# A nanobody against a bacterial HicB-like antitoxin

The target was a bacterial protein containing a HicB-like antitoxin domain, and the sequence used may represent only that domain. The binder was a nanobody (VHH) of 115 residues.

Target sequence: MKPLPQKRGPHLNLPVVFSPEPEGGFTVTVPSLPGCVTFGKNLNEAKQMAQEAIELYLEDLAADGESLPANTDAFLSTVAVTLPRPALMHA

Starting nanobody: EVQLVESGGGLVQAGESLRLSCAASGSNRRLFLMGWYRQPPGKQREGVAAIFDNGYAKYAESVKGRFAISKANAKNTVYLQMNSLRPEDTAVYYCKVLERENEYWGQGTQVTVSS

Backbone model:
């Protein structure tokens, strides 16, 4: 009989950005963790790679004695805009 | 603070190969992305190739199939294998790494491809 999954320490939810690549897959950046970036060949893998990269990044912060970044309510959204007319020549 | 040492540039003829290397030192932190940029004569700097910590790589369209980026198992050293070189590949090639909020650039190495 396998034991139930153990609950790890405190959870932190961090916003991540998935950027589709032309050849497939996603580059993942973490706005609150500068320099934390990874890639996955599909969305599921990209999520897994992001979790791994973040955990490694946080280990480096802890090893340096640095505090974790503050949580943020930041989120990503879209807004509709109207493109400008073709540029006019200025004299 | 991170220090980058680039090497491997030179003058070659079209169709030949070169291998650039970039060794990053001065950080105990993981470098999640390392890459190569280039600045052709009279043009803006452009991305060439990048490699993620997990081994995945991406390339500019103009170099796909000809260039291969890789990194050394033991150190923060990245390589750019440049095959089937063309005169339009002539540029100063720069290594770039991200460490936390900082971007570090190498001094650049000249690659000149003659016909």
């Amino acid at each position: 009989m396998k034991p139930l999954p153990q609950k790890r320490g405190p959870h932190l939810n961090l916003p991540v950005v998935f950027s589709p690549e032309p050849e497939g897959g996603f580059t993942v950046t973490v706005p609150s963790l500068p320099g934390c970036v990874t890639f996955g060949k599909n969305l599921n893998e990209a999520k897994q790679m992001a979790q791994e990269a973040i955990e490694l990044y946080l280990e480096d912060l802890a090893a340096d004695g640095e505090s974790l970044p503050a949580n943020t309510d930041a989120f990503l959204s879209t807004v509709a805009v109207t493109l400008p007319r073709p540029a006019l020549m200025h004299a | 603070e991170v220090q980058l040492v680039e090497s491997g540039g030179g003058l070659v003829q079209a169709g030949e190969s070169l291998r650039l290397s970039c060794a990053a030192s001065g950080s105990n932190r993981r470098l999640f992305l390392m890459g190569w940029y280039r600045q052709p004569p009279g043009k803006q700097r452009e991305g060439v190739a990048a490699i993620f910590d997990n081994g995945y790589a991406k390339y500019a369209e103009s170099v796909k199939g000809r260039f291969a980026i890789s990194k050394a198992n033991a150190k923060n050293t990245v390589y750019l294998q440049m095959n089937s070189l063309r005169p339009e590949d002539t540029a100063v090639y720069y290594c770039k790494v991200l460490e936390r909020e900082n971007e570090y650039w190498g001094q650049g190495t000249q690659v000149t491809v003659s016909s």

Residues are numbered sequentially along each chain, not by an antibody scheme. All structures and outcomes described here were computed, and none was checked by experiment.

The site on the target included a strand surface (E21, T27, V37, T38, F39), loop residues (E23, P34, G35, C36, E66) and a helical face, where A53, L56, Y57 and L61 lay alongside the acidic E59, D60 and D64. Of the nanobody's binding loops, CDR1 mainly met the helical face, CDR2 covered the strands, and CDR3 reached from P34 to the acidic patch. Each design was made from, and compared with, the best one so far, called the parent sequence.

## R29Y/F32L

In CDR1, R29 formed salt bridges with target D64 and E66, while F32 rested against C36, V37, A53, L56 and Y57. With R29Y/F32L, the nanobody was predicted to bind far less readily, and the changes were dropped. No reliable bound structure emerged. Lost charge pairing or poorer packing by the smaller leucine could have been responsible.

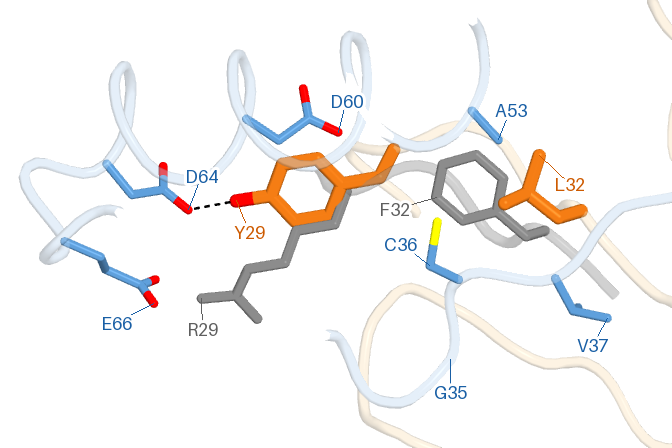
R29Y/F32L, with old side chains in gray, new ones in orange, and target residues including V37, A53, D64 and E66 in blue. Here and below, any dashes link polar atoms that lie close in one sampled model; a bond that most other predictions lack is treated as absent in the text.

## L98Q/E101G

In CDR3, L98 lay against target G35 and E101 against P34. Where L98Q/E101G was made, predicted affinity was roughly preserved, and the parent sequence was retained. Both new residues only grazed those partners, while binder R100 gained a hydrogen bond to the backbone of target D60. The original packing probably contributed little, or the new bond offset its loss.

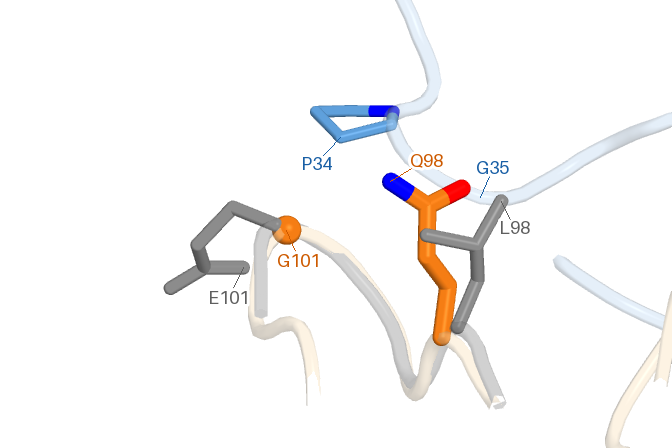
L98Q/E101G beside target P34 and G35.

## N28K/E99F

Neither N28 in CDR1 nor E99 in CDR3 had a lasting contact with the target. With N28K/E99F, modelled binding improved over the parent sequence, and both changes were carried forward.

The new residues made no persistent contact either. Binder R29 gained packing against target D64, while binder R29 and R100 lost their salt bridges to E66, so the contacts did not readily explain the gain. Adding a lysine and removing a glutamate made the binder more positive, which may have suited the acidic site, but neither change was tested alone.

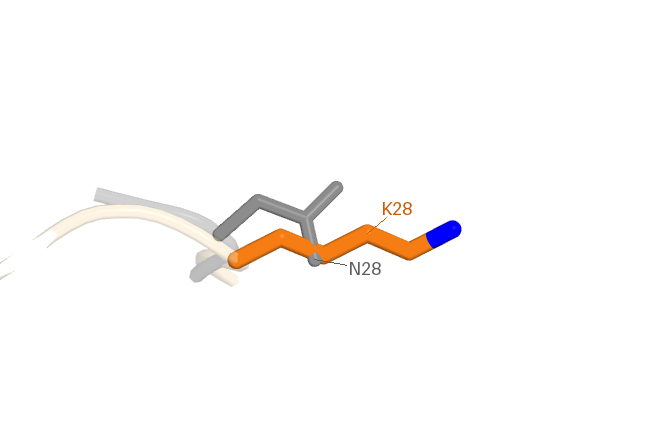
N28K, with no target residue near enough to be drawn.

## L33P

L33, in CDR1, touched target V37. On its change to proline, predicted binding turned sharply downward, and the design was set aside. The nanobody could not be placed on the target with confidence. Proline restricts the backbone and lacks an amide hydrogen, so it may have both removed a hydrophobic contact and displaced the neighbouring F32.

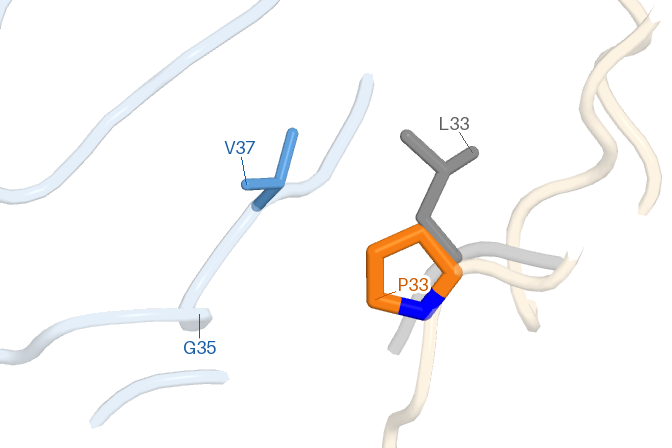
L33P near target G35 and V37.

## F52E

F52, in CDR2, lay across target strand residues T27, V37, T38 and F39. With F52E swapped in, the nanobody ended up a much weaker predicted binder, and the change was rejected. Its bound position was uncertain. Glutamate probably could not replace the ring's broad packing surface, and burying its charge would have been costly.

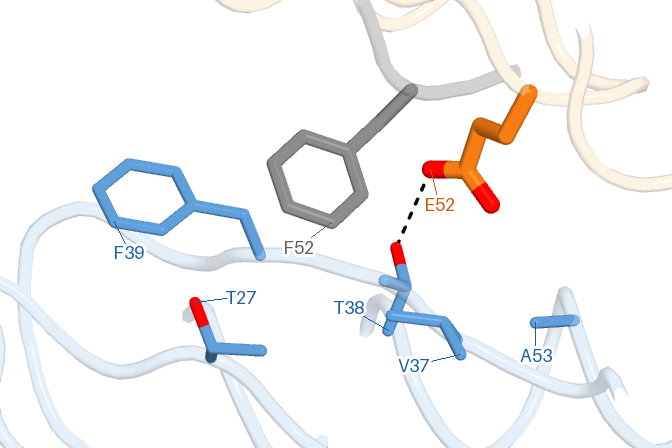
F52E with target T27, V37, T38 and F39.

## D53L

D53, also in CDR2, only brushed target L56. Swapping in leucine left the nanobody a stronger binder in the prediction, and this design became the parent sequence.

L53 still made only glancing contact with L56. However, binder R30 gained a hydrogen bond to the L56 backbone and a salt bridge with target E59, while binder F32 lost its packing on C36. Removing a carboxylate near a hydrophobic and acidic helix may have eased repulsion and freed R30 to engage it.

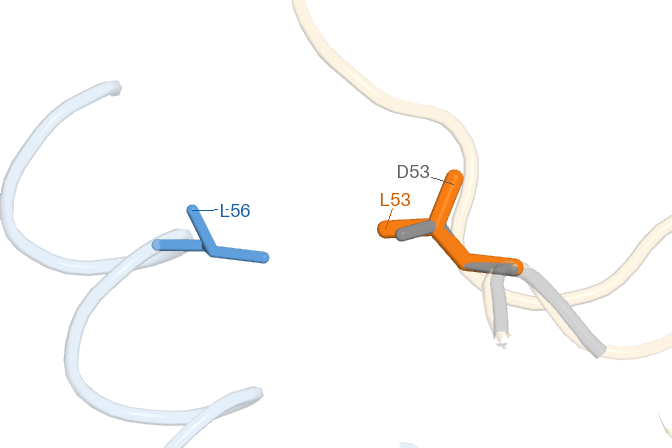
D53L beside target L56.

## E101P

E101, in CDR3, rested on target P34. Carrying E101P, the nanobody was expected to bind less readily, and the change was not kept. Proline maintained the P34 contact, but binder R100 lost its backbone hydrogen bond with target G35 while gaining contacts with D60 and E66. Binder F32 also lost contact with V37. The rigid residue may have forced the loop into a less suitable shape.

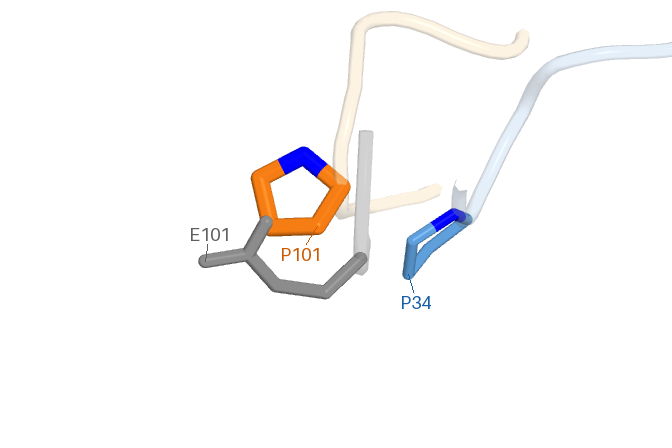
E101P beside target P34.

## L33E/R100I

Binder L33 touched target V37. R100, in CDR3, shared a backbone hydrogen bond with target G35, lay along Y57 and L61, and paired with D64. Where L33E/R100I was made, computed affinity fell steeply, and the parent sequence stood. No dependable complex was obtained. A charge beside V37, the loss of arginine's reach and charge, or both could account for the fall.

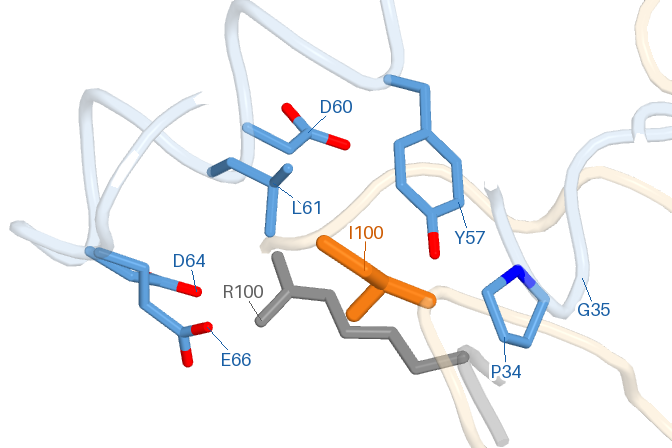
R100I among target G35, Y57, L61 and D64.

## F52S/R100W

Binder F52 covered the target strands around V37, and R100 spanned target G35, Y57, L61 and D64. With F52S/R100W, predicted binding deteriorated greatly, and the pair was discarded. The binding mode was unresolved. Serine offered little packing surface and tryptophan could not form a salt bridge, although their separate costs remained unknown.

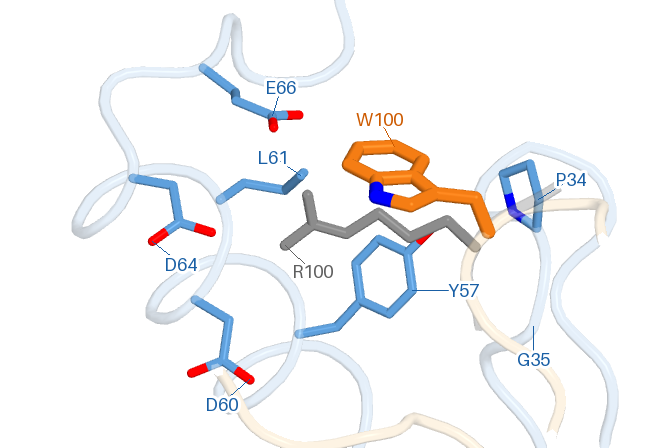
R100W near target G35, Y57, L61 and D64.

## R100F

Binder R100, with its contacts to target G35, Y57, L61 and D64, was next changed alone, to phenylalanine. The predicted direction of binding was downward, so arginine stayed.

F100 preserved the backbone bond to G35 and the packing against Y57 and L61, but the D64 salt bridge was gone. Binder R29 also lost its contacts with target A63, and framework residue K64 its packing on target E23. This suggested that hydrophobic bulk did only part of arginine's job beside the acidic patch.

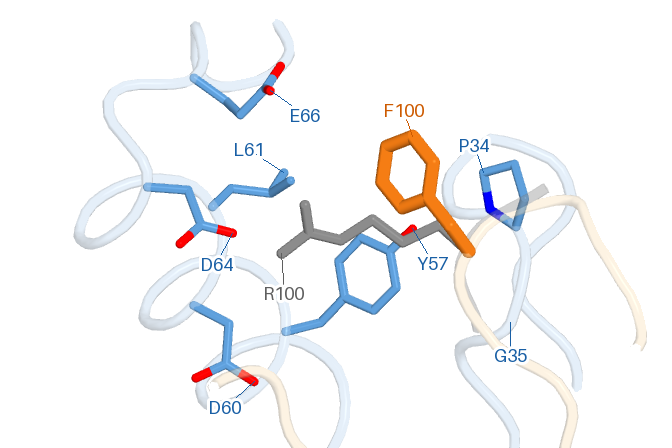
R100F with target G35, Y57, L61 and D64.

## F32Y/E101Q

Binder F32 sat among target V37, A53, L56 and Y57, and E101 touched P34. With F32Y/E101Q, the nanobody ended up a weaker binder by prediction, and neither change was adopted.

Q101 still touched P34. Y32 packed against C36, A53 and Y57 and hydrogen-bonded to the backbones of A53 and Y57, but no longer packed on V37 or L56. Binder K64 lost its packing on target E23. Accommodating the hydroxyl may have shifted the ring at a cost the new bonds did not repay, though this design alone could not separate the changes.

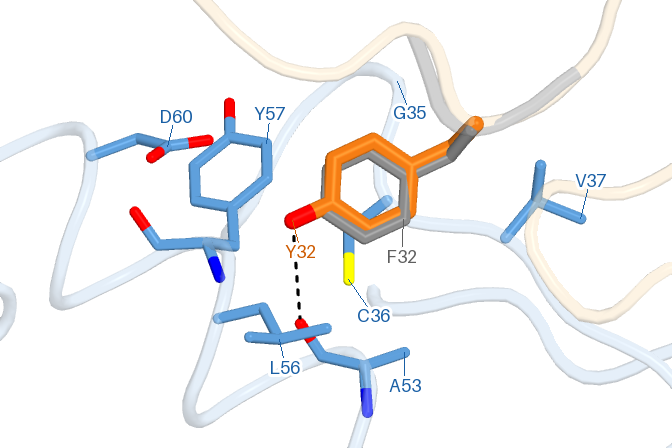
F32Y among target C36, V37, A53, L56 and Y57.

## L98T/E101G

By this stage binder L98 only skimmed target G35, while E101 still lay on P34. Swapping in L98T/E101G left an about equally good predicted binder, and the parent sequence was kept.

T98 grazed G35, and G101 grazed P34 and G35. Binder R30 and R100 gained contacts with target D60, whereas F32 lost V37 and R100 lost its backbone bond to G35. The same losses had accompanied E101P, so they were unlikely to be the whole explanation for that earlier decline.

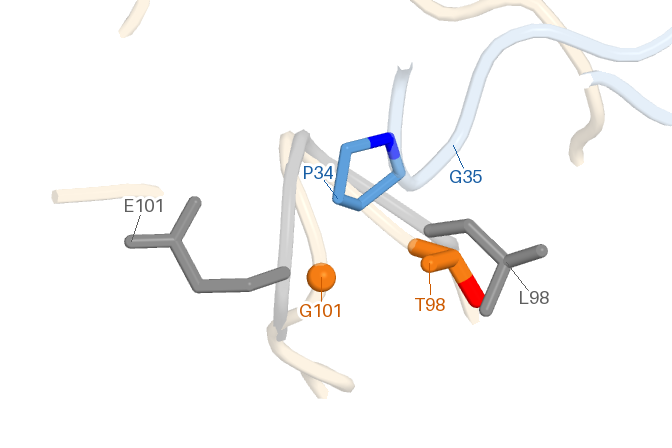
L98T/E101G beside target P34 and G35.

## R30L/F32V

In CDR1, R30 packed against target L56, hydrogen-bonded with L56 and D60, and formed salt bridges with E59 and D60. F32 occupied the adjacent hydrophobic patch. With R30L/F32V, the nanobody was predicted to bind far less readily, and the design was abandoned. No trustworthy arrangement was found. Charge pairing and aromatic packing were removed together, and either loss might have been decisive.

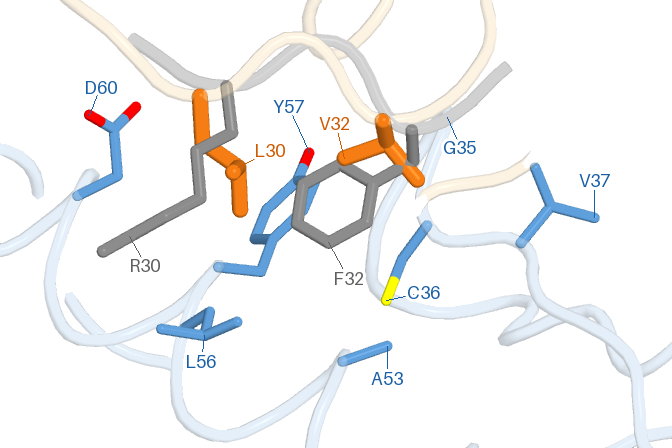
R30L/F32V facing target V37, A53, L56, Y57 and D60.

## F32R

Binder F32 linked target V37 on the strand with A53, L56 and Y57 on the helix. Where it became arginine, modelled affinity dropped sharply, and phenylalanine was retained. The new contacts could not be assigned reliably. Although the wider site was acidic, this patch was largely nonpolar and probably could not accommodate a buried charge.

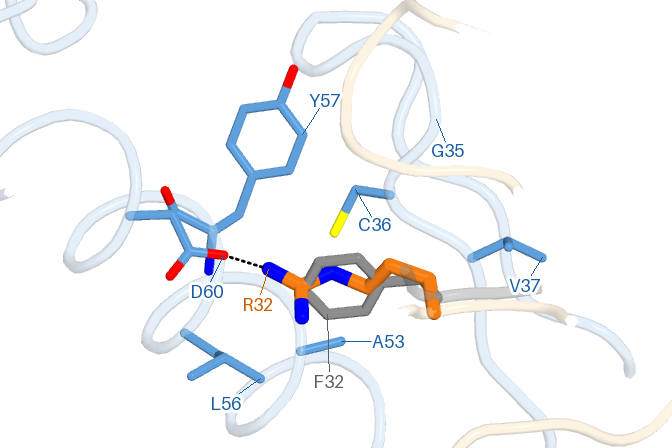
F32R among target V37, A53, L56 and Y57.

## F32G

F32G removed altogether the binder side chain that met target V37, A53, L56 and Y57. Computed binding deteriorated severely against the parent sequence, which stayed in place. G32 merely brushed target G35, and binder L33 lost its hold on V37, although L98 gained packing on G35. The ring therefore appeared both to fill the patch and to support its neighbour's contact.

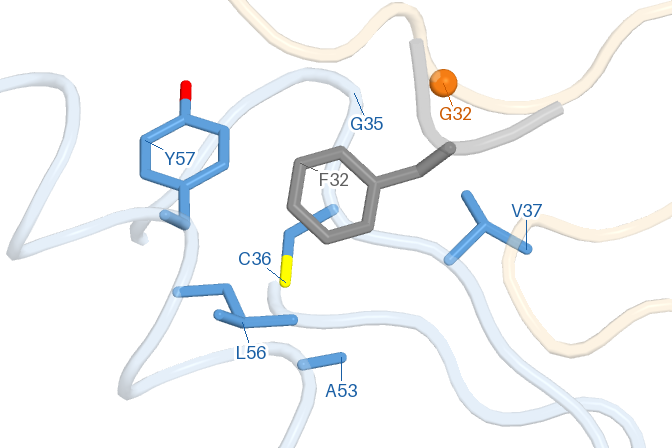
F32G with target G35, V37, A53, L56 and Y57.

## E101Q

Binder E101, lying against target P34, was changed to glutamine alone. Predicted binding moved in neither direction to any clear degree, and the change was not carried forward. Q101 kept the P34 contact, which apparently needed no charge. This result pointed to F32Y as the likely cause of the decline with F32Y/E101Q.

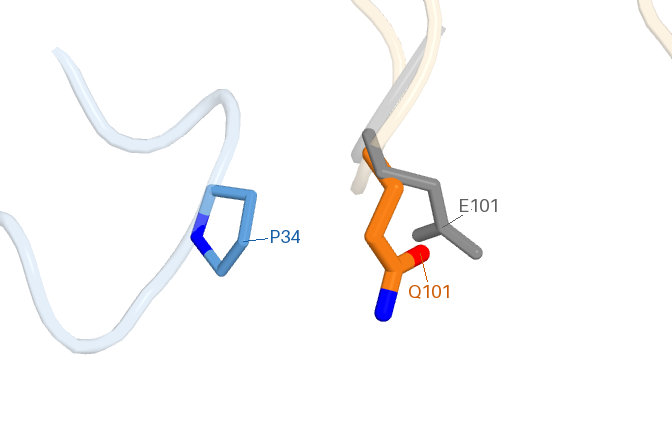
E101Q beside target P34.

## F32V/Y56R

Binder F32 filled the patch between strand and helix, and Y56, in CDR2, leaned on target F39. With F32V/Y56R, the nanobody ended up a far weaker predicted binder, and the changes were rejected. No well-defined complex resulted. Valine was plausibly too small, in keeping with the other results at position 32, but Y56R may also have contributed.

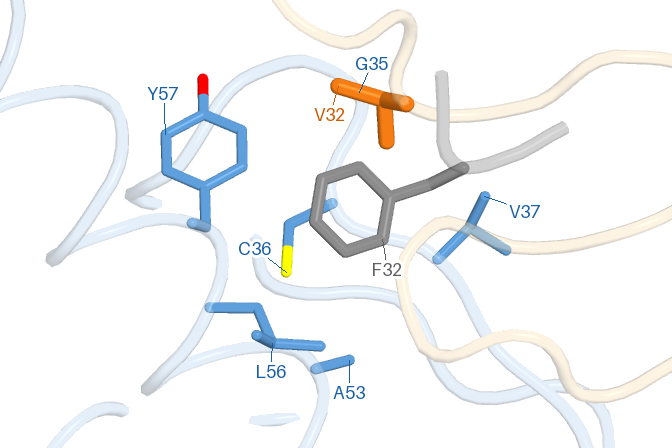
F32V near target V37, A53, L56 and Y57.

## The final design: N28K/D53L/E99F

The best design combined N28K, D53L and E99F. It was predicted to bind far better than the starting nanobody, and its interface was modelled with confidence.

Final sequence: EVQLVESGGGLVQAGESLRLSCAASGSKRRLFLMGWYRQPPGKQREGVAAIFLNGYAKYAESVKGRFAISKANAKNTVYLQMNSLRPEDTAVYYCKVLFRENEYWGQGTQVTVSS

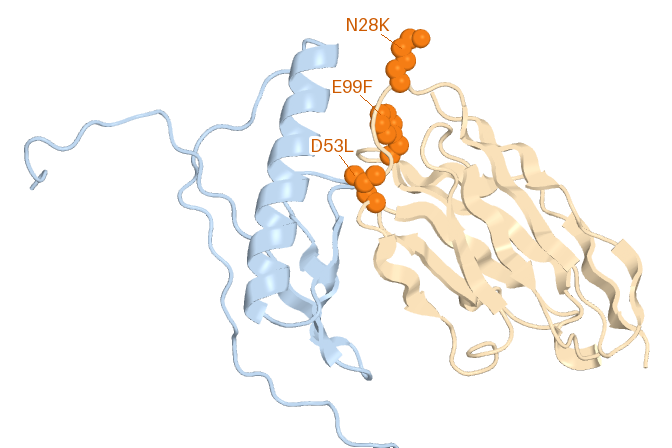
The final complex, with the target in pale blue, the binder in pale orange and the side chains of N28K/D53L/E99F as orange spheres.

## What the target wanted from a binder

The predictions favored a hydrophobic centre, with phenylalanine at binder position 32 between strand and helix, phenylalanine at 52 across the strands, and leucine at 33 against target V37. Beside it, they favored arginine at 100, which combined packing with a salt bridge to target D64. Binder R29 and R30 also paired with the acidic helix, K58 and K64 with target E21 and E23, and N54 and Y56 met the strand at T38 and F39, although none of these was varied alone.

The predicted gains came from positions with little or no direct contact. Both improving designs removed an acidic residue and added a hydrophobic one, but charge was no general rule, since neutralizing E101 brought no benefit. Positions 98 and 101 tolerated the polar and glycine replacements tried.

The predictions disfavored proline at 33 or 101, charge at 32 or 52, and a purely hydrophobic residue at 100. Every design that replaced F32 fared worse, even the one with tyrosine. Overall, they favored leaving the aromatic centre and its flanking arginines intact and adjusting the residues around them.